Side-chain changes in a minibinder against a Nitrospirota cyclase

The target is a cyclase from Nitrospirota, or possibly one domain of it.

Target sequence: MDMPTYMLMRLKVRDFFTWKKIYDTQLMKRIEVGLIEKYLFQGTDDTTEVTILYQAKDLARARAFSASPELRERMEKAGVVKGPEIYFLNSYSEAVAMASGF

Starting minibinder sequence: SKLEEDLRDHQTVKLNFQARKASAQQIEAMLLAKRKNGKITGDEEVDLAETQEDIKDFQKNIELFEGKIAEAKAAIAAQ

Folding the sequences together gives this model.
């Protein structure tokens, strides 16, 4: 009965496509710390406002990754100008479905 | 089950790499068209080479996760 855990990340980028190109090259590194991207959103009024939802399969590794100086350096190089704001979340609706789904 | 969860995770990761490959291929097509028309800049030649290398890396990871999916399916079938 493992509750699905998620990481929500919000950030502002200087240029979306420049950031996205670098972001995409790091997908395997995110997989290695148990982060599986579920959604990548752009703000409807500002496409440089980016929100990403990951499932976090390993919360301890995700926390360490999110706090790492390596992540901070990559974000600066990729043109992140605000954030990231990072939230670790449990899925209440999936937990209810798991408890009731038999 | 854990095996079914692993399978779903691998399928999602494969889809993520496939989406990146598709985006990179669209950029590659645009840059190749510019080169064919004689309008590509030196910086865009660098972008093209980097994009082509990214496509190769995404494809390698697609194939890795295809293997993981096949293994998970075999393990589920063996239960």
């Amino acid at each position: 009965m493992d509750m699905p855990t998620y990481m929500l990340m919000r950030l502002k980028v200087r240029d979306f496509f420049t950031w996205k190109k670098i972001y995409d090259t790091q997908l395997m590194k995110r997989i290695e710390v148990g982060l599986i991207e579920k959604y990548l959103f752009q703000g409807t009024d500002d496409t440089t406002e980016v929100t990403i939802l990951y499932q976090a399969k390993d919360l301890a590794r995700a926390r360490a990754f999110s706090a790492s100086p390596e992540l901070r350096e990559r974000m600066e190089k990729a043109g992140v100008v605000k954030g990231p704001e990072i939230y670790f979340l449990n899925s209440y609706s999936e937990a209810v479905a798991m408890a009731s789904g038999f | 089950s854990k095996l079914e969860e692993d399978l779903r995770d691998h399928q999602t990761v494969k889809l993520n790499f496939q989406a990146r490959k598709a985006s990179a291929q669209q950029i590659e097509a645009m840059l190749l068209a510019k080169r064919k028309n004689g309008k590509i800049t030196g910086d865009e030649e660098v972008d093209l080479a980097e994009t082509q290398e990214d496509i190769k890396d995404f494809q390698k990871n697609i194939e890795l996760f295809e293997g993981k999916i096949a293994e998970a399916k075999a393990a589920i079938a063996a239960q």

All structures are computed models of the target with its binder, and all binding outcomes are predictions drawn from them rather than measurements.

The first mutant carries D47F in the binder's second helix, where Asp47 only grazes target Lys21. Its predicted affinity is decreased relative to the starting design, which remains the current lead. No reliable binding pose emerges, so the cause is uncertain, although a bulky ring may fit poorly at this spot.

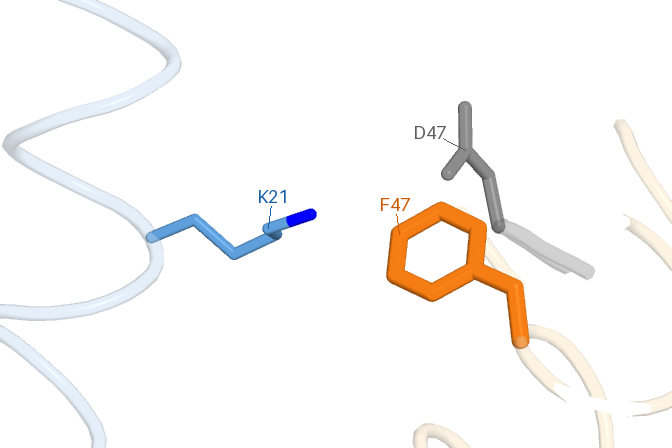
D47F is shown near target Lys21, with the old side chain in gray, the new one in orange and target residues in blue. Each close-up shows one of several predicted models, with close polar atoms joined by dashes; some don't hold up in repeat predictions, and the text doesn't count them.

V13F changes a valine in the binder's first helix that rests against target Ile31 and Ile36. The mutation is expected to weaken binding and is dropped. Phe13 reaches both isoleucines, and binder Phe17 gains contact with Ile31. However, binder Asp9 and Thr12 lose touch with Ile36, and binder Asn16 loses its hydrogen bond to the backbone of target Glu37. The larger side chain probably pushes its neighbors away from the target strand.

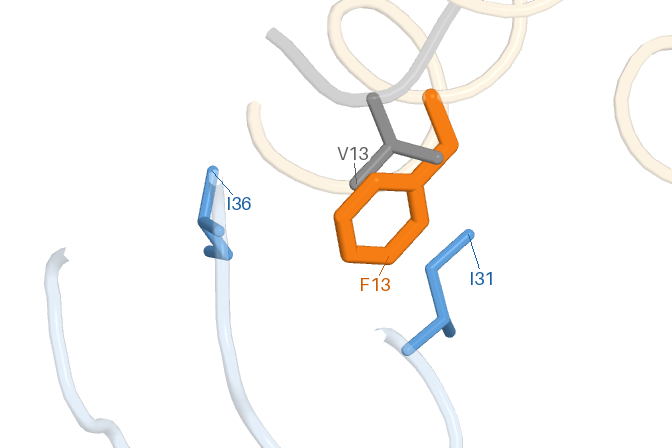
V13F is shown with target Ile31 and Ile36.

F17Y adds a hydroxyl to a first-helix ring that packs against target Leu27 and Met28. Swapped into the current lead, it impairs predicted binding and is not kept. The model cannot place this mutant with confidence. A polar hydroxyl may be poorly accommodated against these nonpolar side chains.

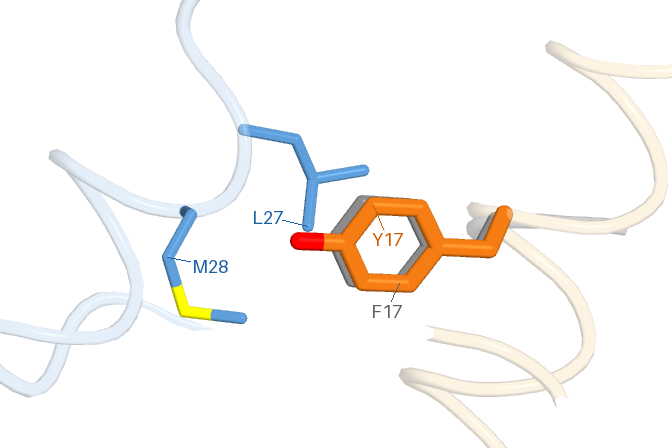
F17Y is shown with target Leu27 and Met28.

E5A removes a glutamate, early in the first helix, that forms a salt bridge with Lys57 in a target loop. As a result, predicted affinity decreases, and Glu5 stays. There is no dependable pose to inspect, but alanine cannot pair with lysine, and the missing charge is a plausible cause.

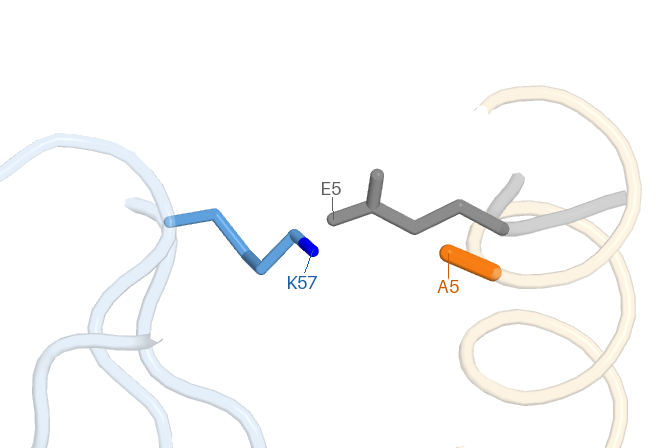
E5A is shown with target Lys57.

The next mutant combines E5N, at the same salt bridge, with F65L, at a second-helix ring that lies against target Met28. With both in place, predicted binding falls sharply, and neither is kept. The complex is not modeled reliably. One mutation removes a charge and the other shrinks a hydrophobic side chain, and their effects cannot be separated.

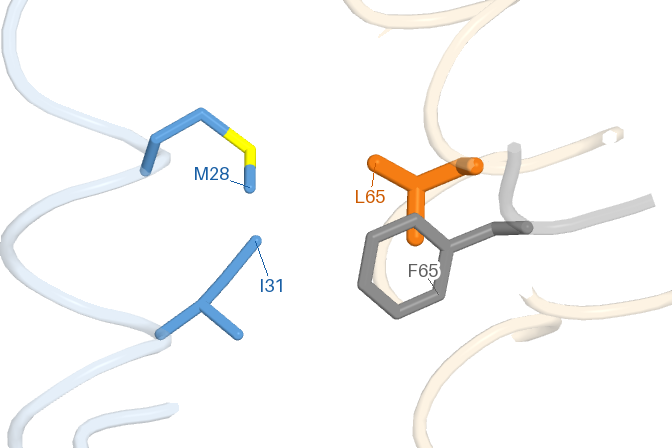
F65L is shown with target Met28 and Ile31.

N16Q lengthens a first-helix residue that touches target Leu27 and hydrogen bonds to the backbone of target Glu37. This mutant has increased predicted affinity and becomes the current lead. Gln16 keeps the hydrogen bond but gives up the Leu27 contact, and binder Thr12 leaves target Ile36. These losses do not explain the gain, though the extra methylene may let the amide meet the backbone at a better angle.

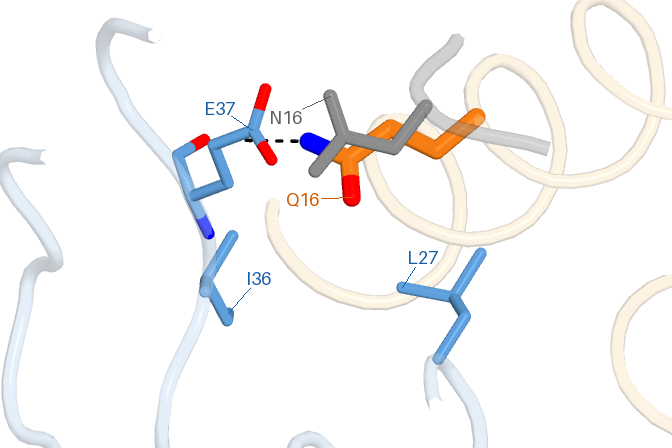
N16Q is shown with target Leu27, Ile36 and Glu37.

Q16R replaces that backbone-bonding amide with a long, positively charged side chain. It is expected to weaken binding greatly, so Gln16 stays. No trustworthy pose is found. Arginine may be too long for the hydrogen bond, and it adds charge a helical turn away from binder Arg20.

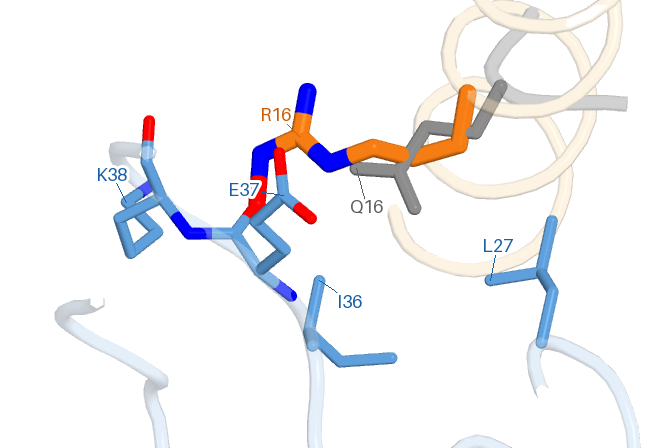
Q16R is shown with target Leu27, Ile36, Glu37 and Lys38.

Q16Y and R20I are made together in the first helix. Binder Gln16 bonds to the Glu37 backbone, while binder Arg20 packs against target Asp24 and Leu27, forms salt bridges with Asp24 and Glu37, and lies near the like charges of target Lys20 and Arg30. Introduced into the current lead, the pair severely impairs predicted binding and is discarded. Tyr16 keeps the backbone bond and touches Leu27 and Ile36, while binder Asp9 loses Ile36. Ile20 retains the packing but neither salt bridge. The lost charge pairs are a likely cause, although neither mutation is tested alone.

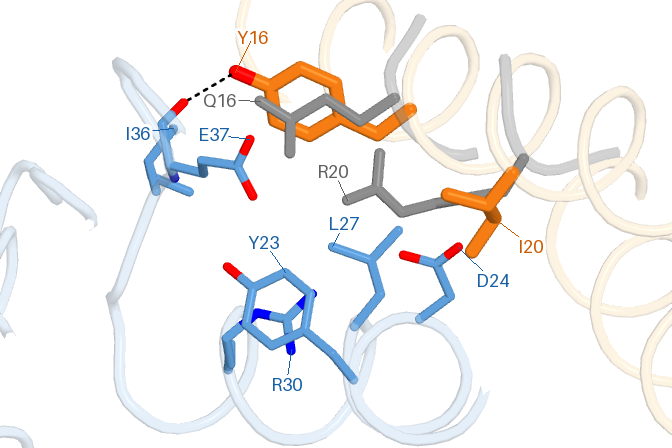
Q16Y and R20I are shown with target Tyr23, Asp24, Leu27, Arg30, Ile36 and Glu37.

F58K and N61M alter two second-helix residues that, in the current lead, only brush target Asp24 and Met28, respectively. As a result of the two mutations, predicted affinity decreases steeply, and the lead is unchanged. Without a reliable pose, the loss cannot be traced to either.

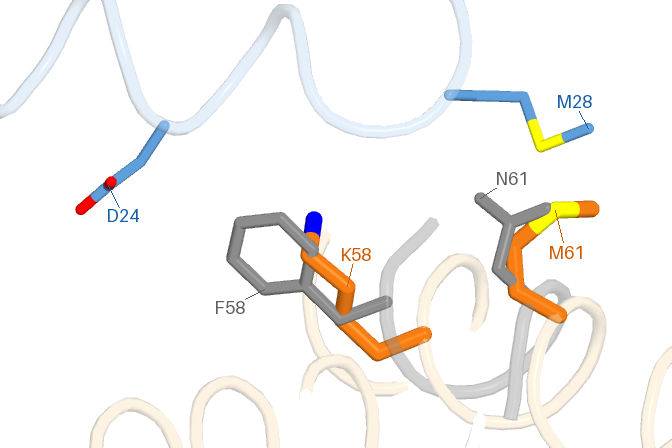
F58K and N61M are shown with target Asp24 and Met28.

F58N alone replaces the ring that brushes target Asp24 with a small amide. With it in place, predicted binding falls markedly, and Phe58 is retained. The model again settles on no clear pose. So light a contact hardly explains the loss, and the ring may also support the binder's own helices.

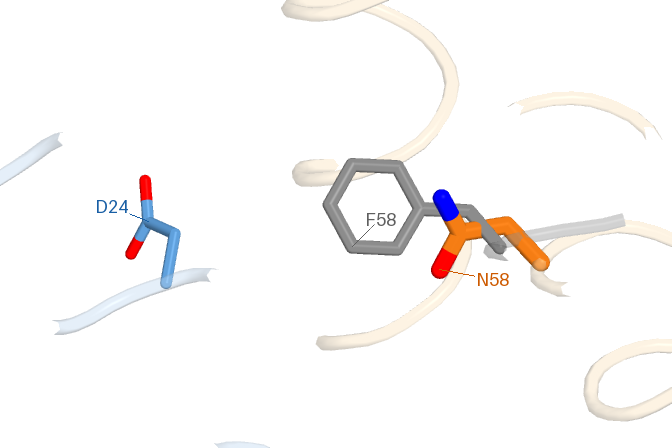
F58N is shown with target Asp24.

S1N changes the binder's first residue, which has no steady target contact, and the accompanying F17L changes the ring on target Leu27 and Met28. This mutant has increased predicted affinity and becomes the current lead, carrying both mutations along with N16Q. Asn1 still makes no steady contact, while Leu17 keeps both hydrophobic partners. Leucine may fit them more snugly than a rigid ring, but no single mutant separates the two changes.

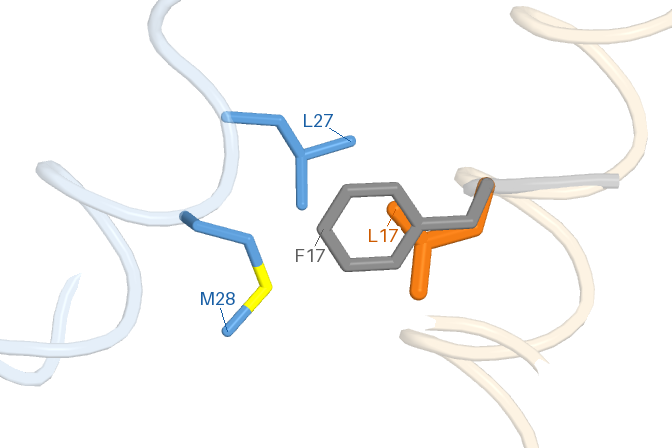
F17L is shown with target Leu27 and Met28.

F58N is now made in this lead, where Phe58 packs against target Asp24. It is expected to weaken binding substantially and is dropped. Asn58 has no lasting contact with the target. Binder Arg20 gains contact with target Thr25 and moves away from target Lys20 and Arg30, but loses its salt bridge to Asp24. The ring therefore seems to help hold Arg20 and Asp24 together.

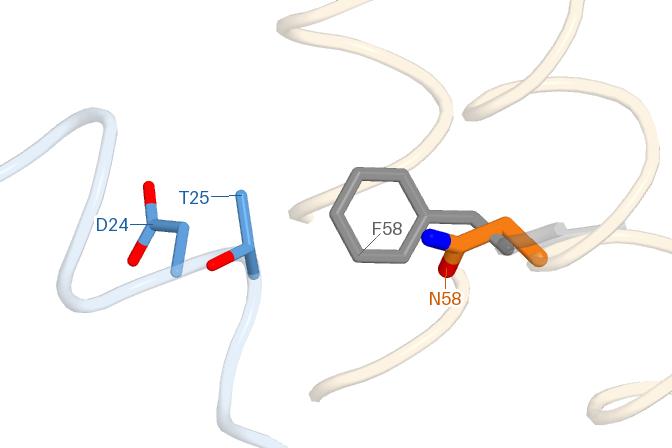
F58N is shown with target Asp24 and Thr25.

F65R puts a charged side chain in place of the second-helix ring on target Met28. Swapped into the current lead, it strongly impairs predicted binding, and Phe65 stays. No credible pose is obtained, but arginine is probably a poor substitute for an aromatic face against methionine.

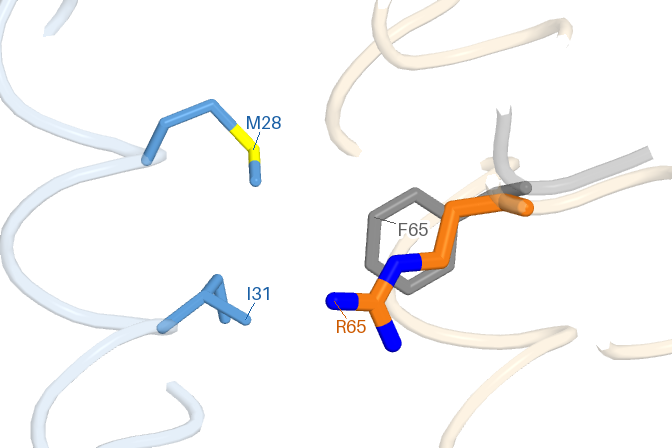
F65R is shown with target Met28 and Ile31.

N61E changes a neutral second-helix residue that packs against target Met28 in this lead. As a result, predicted affinity decreases considerably, and the mutation is set aside. Glu61 still touches Met28, but binder Leu17 no longer does, and binder Thr51 loses a hydrogen bond to target Lys21. A charge beside the methionine may disturb the surrounding packing.

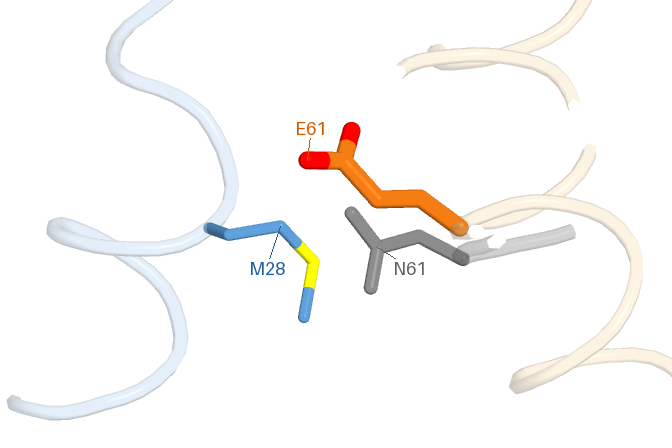
N61E is shown with target Met28.

L17V shortens the binder side chain that spans target Leu27 and Met28. With it in place, predicted binding falls steeply, so Leu17 is kept. Val17 reaches only Leu27. The bond from binder Thr51 to target Lys21 also disappears, and binder Arg20 moves away from target Lys20. Together with the other mutants here, this suggests a need for a nonpolar side chain long enough to reach Met28.

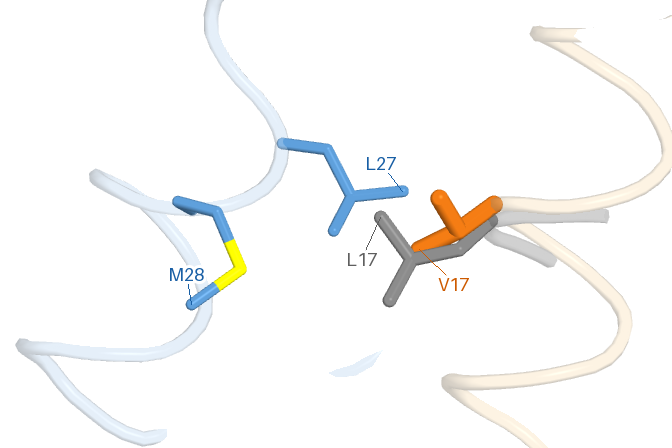
L17V is shown with target Leu27 and Met28.

F58L replaces the binder ring on target Asp24 with a smaller side chain that is still hydrophobic. This mutant has greatly decreased predicted affinity and is not retained. Leu58 makes no steady target contact. Binder Arg20 again shifts away from target Lys20 and Arg30, and it trades its Asp24 salt bridge for a hydrogen bond to that residue's backbone. Binder Gln16 gains contact with target Leu27. The resemblance to F58N suggests that the ring's size and shape matter beyond its hydrophobicity.

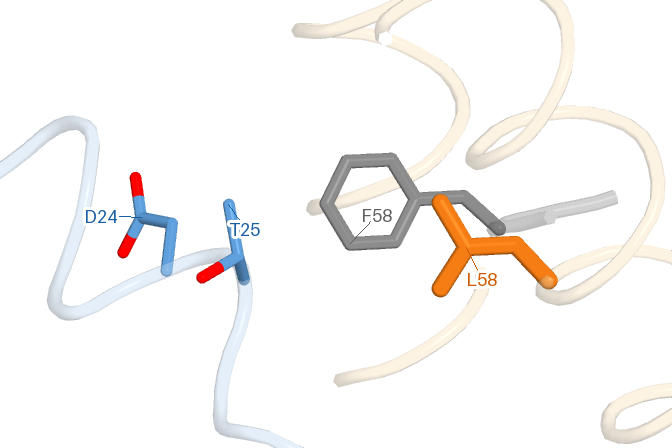
F58L is shown with target Asp24 and Thr25.

D47S removes the charge from the binder residue that grazes target Lys21. It is expected to leave binding essentially unchanged, and the current lead keeps Asp47. Ser47 makes the same marginal contact. The charge apparently contributes little in this lead, which suggests that the loss with D47F comes from the ring itself.

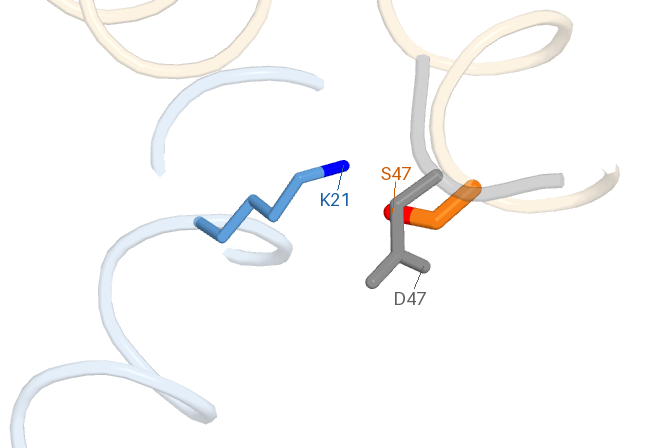
D47S is shown with target Lys21.

A24F enlarges a first-helix alanine that has no steady contact with the target. Swapped into the current lead, it greatly boosts predicted binding and is kept. Binder Phe24 packs against target Lys21, Asp24 and Thr25, and binder Asp47 now forms a salt bridge with Lys21. The ring probably fills open space along the target helix, covering the carbon portions of these polar residues and steadying the lysine.

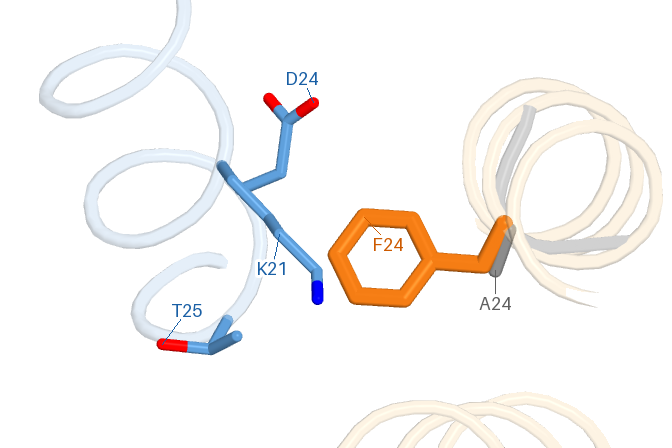
A24F is shown with target Lys21, Asp24 and Thr25.

The best design overall carries S1N, N16Q, F17L and A24F. It is predicted to bind far better than the starting design, and its interface is modeled with confidence.

Final minibinder sequence: NKLEEDLRDHQTVKLQLQARKASFQQIEAMLLAKRKNGKITGDEEVDLAETQEDIKDFQKNIELFEGKIAEAKAAIAAQ

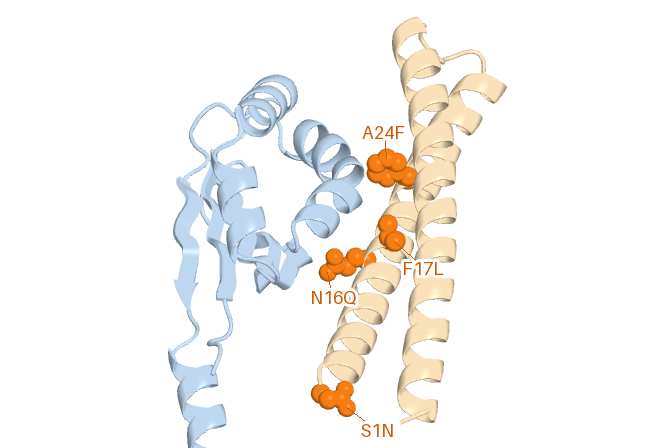
The whole final complex is shown with the target in pale blue, the binder in pale orange and the side chains that differ from the start as orange spheres.

For this target, the predictions favor close, mostly nonpolar cover of the helix running from Lys21 to Ile31. On the binder, that means phenylalanine at 24 over target Lys21, Asp24 and Thr25, phenylalanine at 58 beside Asp24, and a compact valine at 13 against Ile31. Leucine at 17 spans target Leu27 and Met28, and a neutral residue at 61 and phenylalanine at 65 further enclose the methionine.

The favored polar anchors are glutamine at binder position 16 for the Glu37 backbone, arginine at 20 for target Asp24 and Glu37, and acidic residues at 5 and 9 for target Lys57. Binder Asp47 and Thr51 engage target Lys21. Of these, the roles of Asp9, Arg20 and Thr51 are inferred from modeled contacts rather than single mutants.

The predictions disfavor bulky rings at binder positions 13 and 47, arginine at 16, tyrosine or valine at 17, and charged side chains at 61 or 65. They also argue against removing the charge at 5 or the ring at 58.